# Shaping a nanobody against ribosomal protein bL21

A glutamine on one strand of the target, large ribosomal subunit protein bL21, meets all three CDR loops of the starting nanobody. Its amide can both donate and accept hydrogen bonds, and beside it lies a hydrophobic surface built from isoleucine, leucine and valine.

Target sequence: MSYAIVQISGKQYKVSEGDKITVARLEAEEGETVKITDVLLASNGTDVKIGEPLVAGAEVSIRITEHNRAPKIRVAKFKSKSKYRKVNGHKQLQTLVEVIKIKA

Starting nanobody: QVQLQESGGGLVQAGGSLRLSCAASGTDLSINLTGWYRQAPGKEREFVATIISDGSTIYADSVKGRFTISRDNAKNTVYLQMNSLKPEDTAVYYCAVHDLGDYLRGRISVYWGQGTQVTVSS

A model of the two together, with the target as the first chain:
């Protein structure tokens, strides 16, 4: 089974084909397939290749499924209203993607 | 300047345990991809284990269930706990880091340690 470690926007993600993962917001449109070439490590199920610094010829295809999927603020309302408001409900811009193919 | 120093290797009987350490300077292992690799004489270097910034780990099938990679951020050190050692685990073990600090300048750099010998006798 193929898997990879990719870097997207300064963060690493361990991915396998069929995974649905949330990453930092990408600019691509929903439904679009994007090829990620910042592959730090990749496996085709038998061999593991380490990037030097990137794995040459490796790519991970992802499909954009949804933007702005930030978790809702979970308010612990039994303490104090001011404490709940200090959590702020800060939303991080996010993109949900499906991992379509790993070319190791 | 990035430097990685492996330690903890040695001679051990089959079934025994060793703990390898990779102490780093000039790079922050808590935000970078750090892994262990090994090379036996006459063979290509092979992947053993890696840990990424969120703590996720990947192991080669040959070591899964026997080896554990971990990180101590306060010491900027990554460990490999090796249990149930077998003669086929005999190799020089290297740590390596993909230093993501250069990413904004269009580069990710890979740095390797000097290696530590692990010898498992029957």

With each chain numbered sequentially, rather than by an antibody scheme, that glutamine is target Q12. The hydrophobic surface includes target I5, L40, L41, V48 and I50, and the binder's CDR3 reaches a target loop at G51, E52 and P53.

All structures and binding outcomes here are computed, not measured. Each mutant is built on the best design so far, called the parent, and compared with it.

## 1. I58R

Carrying I58R, the binder is predicted to bind the target less readily. In the parent, I58 of CDR2 rests against target Y3, I5 and K14. The mutant cannot be placed reliably on the target, so its contacts are unknown. One plausible cause is repulsion between the positively charged arginine and target K14. The starting design remains the parent.

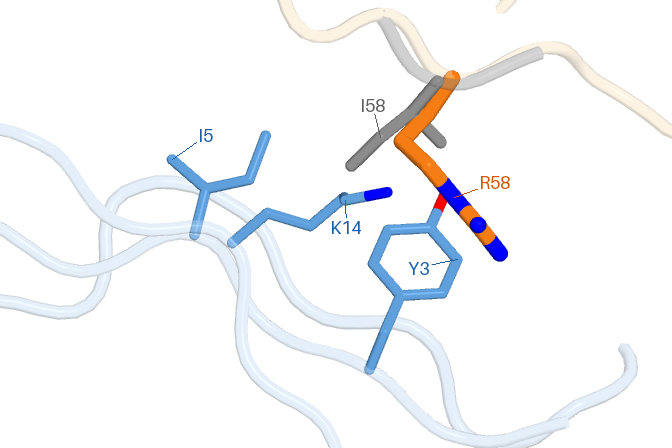
I58R with target Y3, I5 and K14, showing the old side chain in gray, the new one in orange and target residues in blue. Only one of the repeated predictions is pictured each time, with dashes for its possible hydrogen bonds; only those that persist from model to model count as bonds in the text.

## 2. S109N

S109N leaves the nanobody an about equally good binder in the prediction. S109 of CDR3 only grazes target P53, and asparagine finds no lasting partner. Meanwhile binder L100 trades target Q12 for G10. A position this peripheral probably has little to gain from exchanging one small polar side chain for another, and the replacement is not kept.

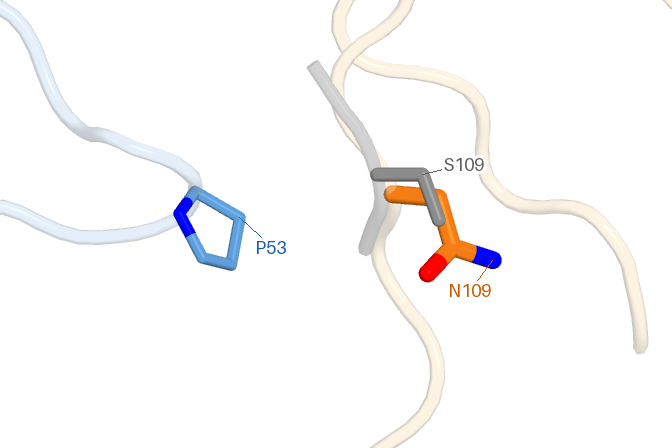
S109N with target P53.

## 3. I52E/S109A

The binder with I52E/S109A is predicted to underperform the parent by a wide margin. I52 of CDR2 normally lies against target I5 and Q12, while binder S109 skims target P53. No dependable binding arrangement emerges for the mutant. Burying a carboxylate against a hydrophobic side chain is costly, which makes I52E the likelier cause, though the two replacements are not separated. Both are dropped.

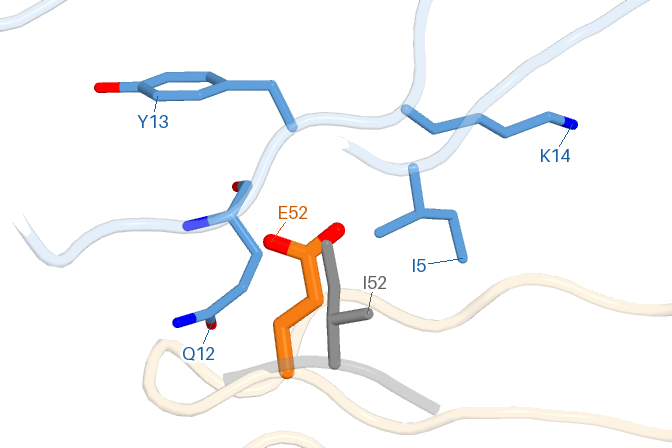
I52E with target I5, Q12, Y13 and K14.

## 4. I52N/Y103F

I52N/Y103F is a large loss for predicted binding. Asparagine puts a polar group where binder I52 meets target I5 and Q12. In CDR3, Y103 touches target Q7 and hydrogen-bonds to D38, and phenylalanine lacks its hydroxyl. Again the mutant's placement is uncertain. Two setbacks involving polar replacements suggest that position 52 needs a hydrophobic side chain, although neither tests it alone. The parent stays.

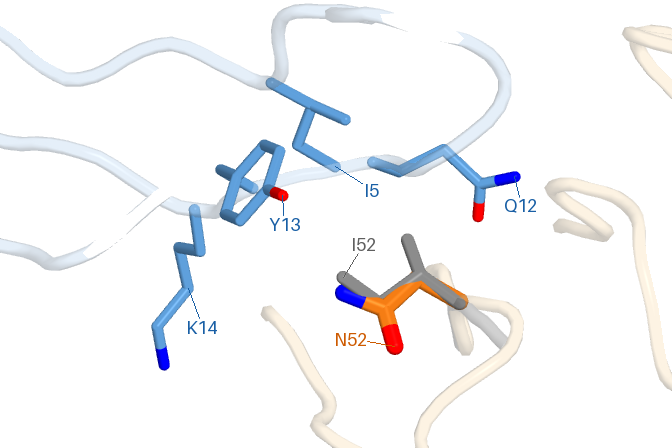
I52N, with the mutant laid onto the earlier design's pose, beside target I5, Q12, Y13 and K14.

## 5. I31V/I108T

With I31V/I108T, the binder is expected to engage the target less readily. In CDR1, the backbone hydrogen bond from I31 to target Q12 gives way to a faint touch. In CDR3, threonine loses the contact that I108 makes with target P53, and binder V110 also leaves that proline. New contacts from binder T50 to target L41 and from binder Y103 to target P53 apparently do not compensate. Either replacement could be responsible, and neither is kept.

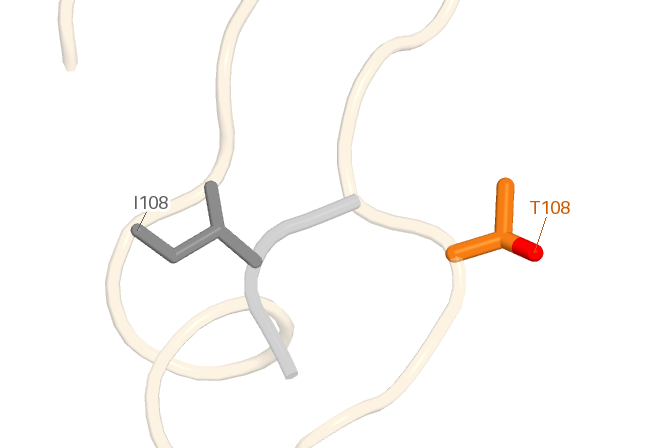
I108T, with the old binder laid onto the new pose and no target residue close enough to draw.

## 6. I31Q/L100I

I31Q/L100I makes the nanobody a stronger predicted binder. Q31 keeps the backbone hydrogen bond to target Q12. In CDR3, L100 sits against target Q7 and Q12, whereas I100 only brushes Q7, G10 and Q12. Elsewhere, binder S56 gains contact with target K14. These contacts do not clearly explain the gain, and neither replacement can take the credit alone. Both pass into the new parent.

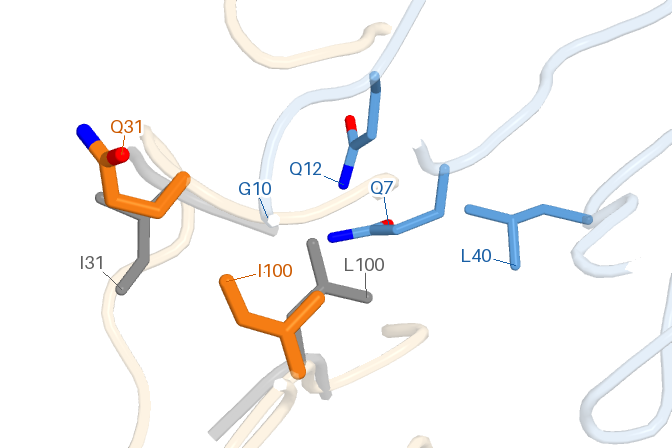
L100I and I31Q with target Q7, G10, Q12 and L40.

## 7. I100F/Y103M

The binder with I100F/Y103M falls short of the parent in computed binding. F100 presses on target Q7, Q12 and L40, a fuller contact than isoleucine makes. However, Y103, which in this parent lies along target Q7, S9 and G10, becomes a methionine with no stable contact.

Binder S53 also loses its backbone hydrogen bond to target Q12, and binder H98 and I108 leave target L40, while binder R45 gains a salt bridge to target E52. The bulky ring may be displacing its neighbours, but Y103M could also contribute. The parent is retained.

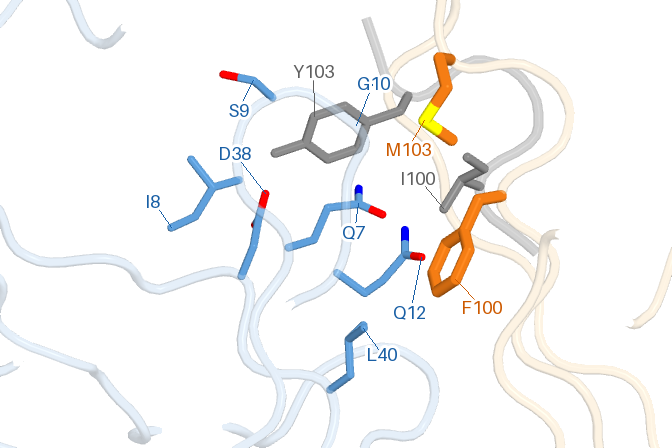
I100F and Y103M with target Q7, I8, S9, G10, Q12, D38 and L40.

## 8. I58M/H98S

I58M/H98S is a loss for modelled binding. M58 preserves the contacts with target Y3, I5 and K14. H98 of CDR3 nestles against target L40, I50, G51 and P53 and hydrogen-bonds to the backbone of G51 and P53, and serine keeps none of this. Binder F47 gains target I50, while binder S56 loses target K14. Serine is probably too short to bridge strand and loop as histidine does, although its effect is not isolated. Neither replacement is adopted.

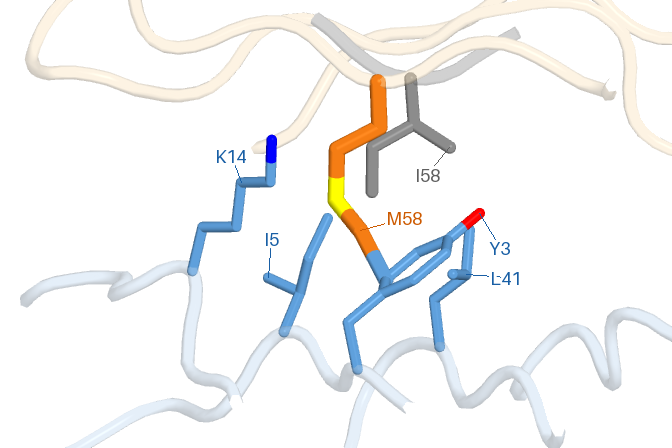
I58M with target Y3, I5, K14 and L41.

## 9. L33F

Given L33F, the binder is predicted to bind less readily. L33 of CDR1 sits on target I5 and L40, and phenylalanine keeps both while adding Q12 and L41. The wider contact does not account for the decline. A rigid, flat ring may simply fit this spot poorly, since touching more residues need not mean matching their shape. The parent keeps leucine.

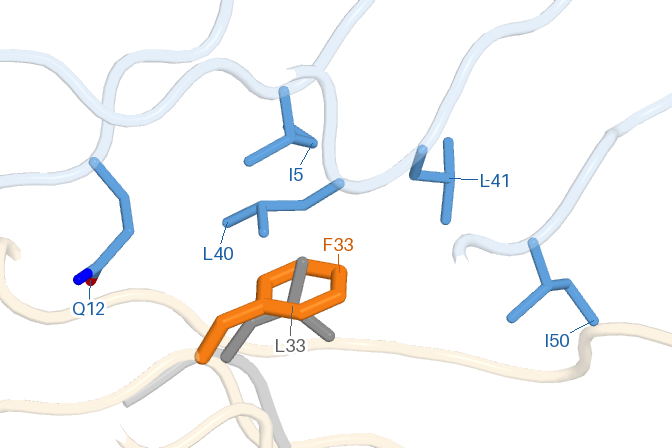
L33F with target I5, Q12, L40, L41 and I50.

## 10. Y103T

Y103T leaves predicted binding about as strong as before. Threonine gives up the tyrosine's contacts with target Q7, S9 and G10, and binder S56 loses target K14, while binder R45 forms a salt bridge with target E52. Either the ring contributes little or the new ion pair offsets its removal. The parent is unchanged.

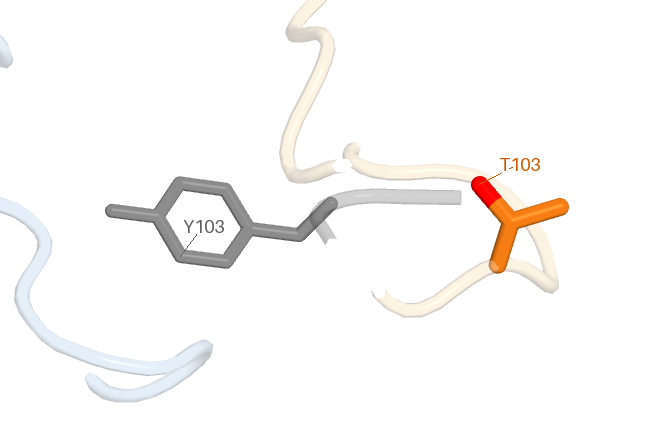
Y103T, with the old binder laid onto the new pose and no target residue near enough to show.

## 11. L33M

The binder with L33M is predicted to outbind the parent. Methionine retains leucine's contacts with target I5 and L40, and the position gains a backbone hydrogen bond to target Q12. Binder F47, in the framework, also reaches target I50. Methionine is hydrophobic but unbranched and flexible, so it may settle into this surface in a way that leucine and phenylalanine cannot. L33M joins I31Q/L100I in the parent.

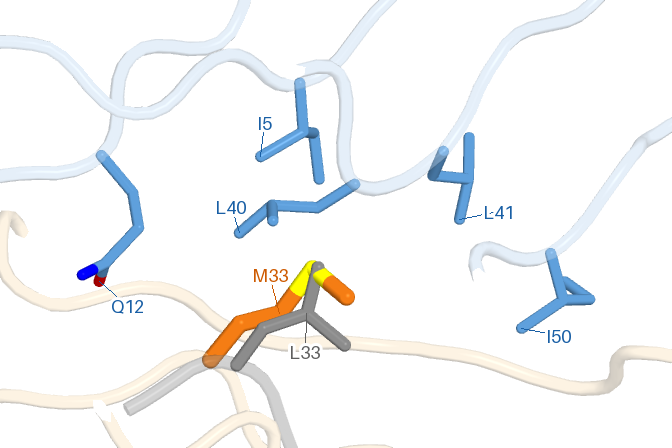
L33M with target I5, Q12, L40, L41 and I50.

## 12. M33I

M33I is a large loss for computed binding. Isoleucine touches target Q12 and L40 but loses I5 and the backbone hydrogen bond to Q12. Binder I52 also leaves target Q12 and Y13, and binder I100 leaves target G10, although binder Y103 gains a hydrogen bond to target D38.

Leucine, phenylalanine, methionine and isoleucine are all hydrophobic, so shape probably decides their order here. Isoleucine branches right beside the backbone, which may hinder a close approach. M33 stays.

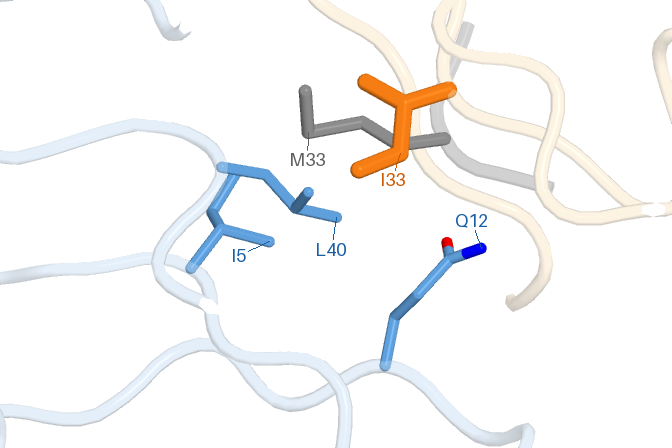
M33I with target I5, Q12 and L40.

## 13. I58D/I100L

Bearing I58D/I100L, the binder is expected to bind much as before. D58 loses target I5 but stays against Y3 and K14 and adds a hydrogen bond to Y3. L100 adds target Q12 to the Q7 and G10 contacts that I100 makes in this parent. Binder M33 gains target L41, and binder H98 and W112 take over from F47 on target I50.

Unlike arginine, aspartate has a charge that suits the nearby lysine, which may make up for lost hydrophobic contact, though I100L could be masking a cost. Neither is carried forward.

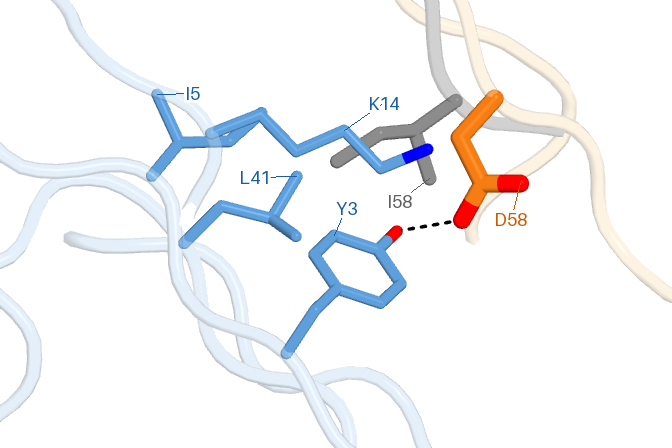
I58D with target Y3, I5, K14 and L41.

## 14. Y59F

Y59F leaves the nanobody a comparable binder, as modelled. Neither tyrosine nor phenylalanine at this CDR2 position makes persistent contact with the target, so the hydroxyl probably has no role at the interface, even though neighbouring I58 lies directly on it. The parent keeps Y59.

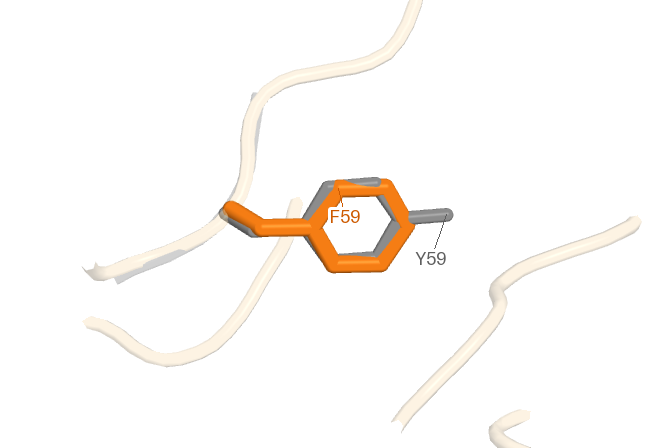
Y59F, with no target residue close enough to draw.

## 15. I58Y

The binder with I58Y surpasses the parent in predicted affinity. Tyrosine lies against target I5 and K14 and no longer touches Y3. Binder M33 gains packing against target Q12, while binder I52 loses target I5 and Y13 and binder I100 loses target G10.

The contacts alone do not explain the gain. One reading is that the ring offers a broad face to the isoleucine and to the lysine's long side chain, without arginine's like charge. I58Y enters the parent.

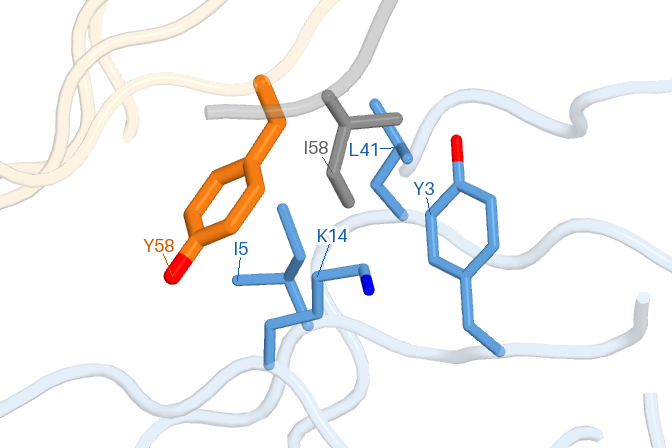
I58Y with target Y3, I5, K14 and L41.

## 16. V110M

V110M is essentially neutral for predicted binding. Both valine and methionine at this CDR3 position rest on target E52 and P53, and the only addition is between binder M33 and target L41. The longer side chain finds no new partner, suggesting that valine already covers what this loop offers. V110 is retained.

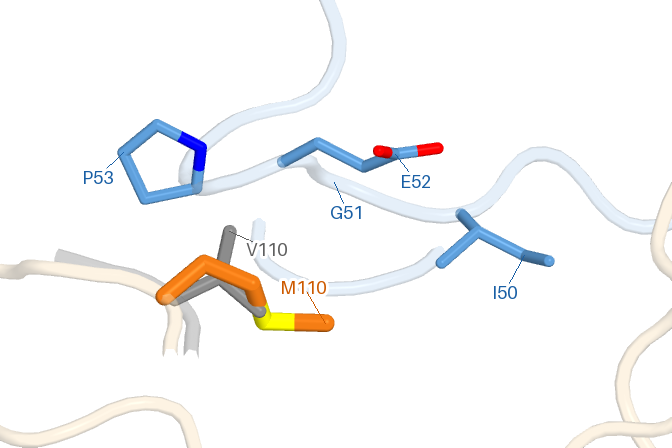
V110M with target I50, G51, E52 and P53.

## 17. S53T

With S53T, the binder is predicted to bind less readily. Threonine keeps both the backbone and side-chain hydrogen bonds that S53 of CDR2 makes with target Q12, but binder Q31 loses its own backbone bond to that glutamine. The extra methyl group may disturb the way CDR1 and CDR2 share this partner, so even a conservative replacement can cost a neighbour its contact. Serine stays.

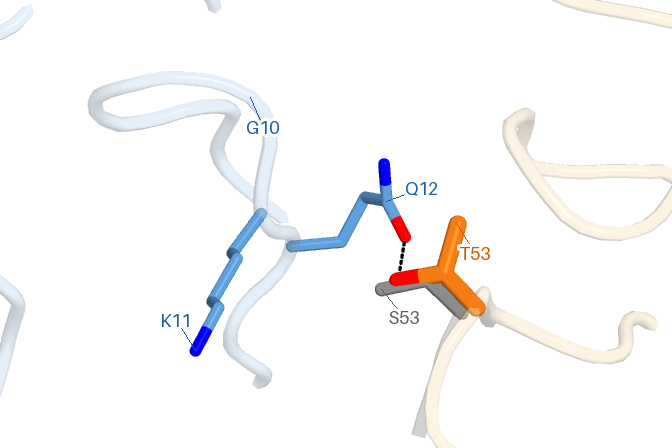
S53T with target G10, K11 and Q12.

## 18. Q31V

Q31V leaves the nanobody an about equally good predicted binder. Valine preserves the backbone hydrogen bond to target Q12, as expected of an interaction that needs no particular side chain. This hints that position 31 is not the driver in mutants 5 and 6, though their parents differ from this one. Q31 remains.

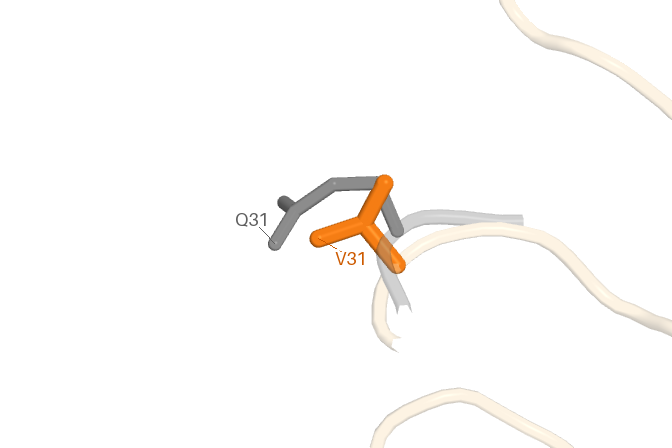
Q31V, with no target residue near enough to show.

## The final design and what the target favors

The best design is mutant 15, which carries I31Q/L33M/I58Y/L100I. It is predicted to bind far better than the starting nanobody, and its interface is modelled with confidence.

Final sequence: QVQLQESGGGLVQAGGSLRLSCAASGTDLSQNMTGWYRQAPGKEREFVATIISDGSTYYADSVKGRFTISRDNAKNTVYLQMNSLKPEDTAVYYCAVHDIGDYLRGRISVYWGQGTQVTVSS

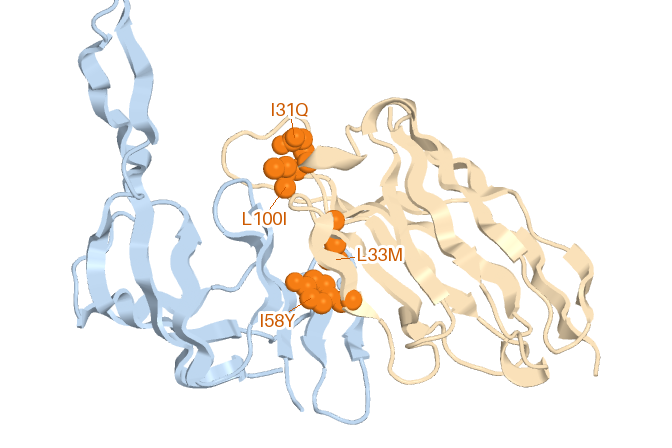
The whole final complex, with the target in pale blue, the binder in pale orange and side chains that differ from the start as orange spheres.

The predictions favor a binder that surrounds target Q12 with hydrogen bonds and fits closely over the adjacent hydrophobic surface. The clearest preferences come from single replacements in the binder: flexible methionine at 33 against target I5, Q12 and L40, tyrosine at 58 against target I5 and K14, and serine at 53, bonded to target Q12.

Paired replacements support, less firmly, a hydrophobic residue at binder position 52 and histidine at 98, which bonds to the backbone of target G51 and P53. In CDR3, aliphatic I100, I108 and V110 together cover target Q7, D38, L40, E52 and P53. The framework aromatics Y37, F47 and W112 cover target L41, V48 and I50, but are untested. Binder position 31 appears to act through its backbone, and positions 59, 103, 109 and 110 tolerate the single replacements tried.

The predictions advise against isoleucine or phenylalanine at 33, arginine at 58 and threonine at 53, and probably against a polar residue at 52 or a short one at 98. Around target Q12, they favor side chains that fit while leaving their neighbours' hydrogen bonds intact.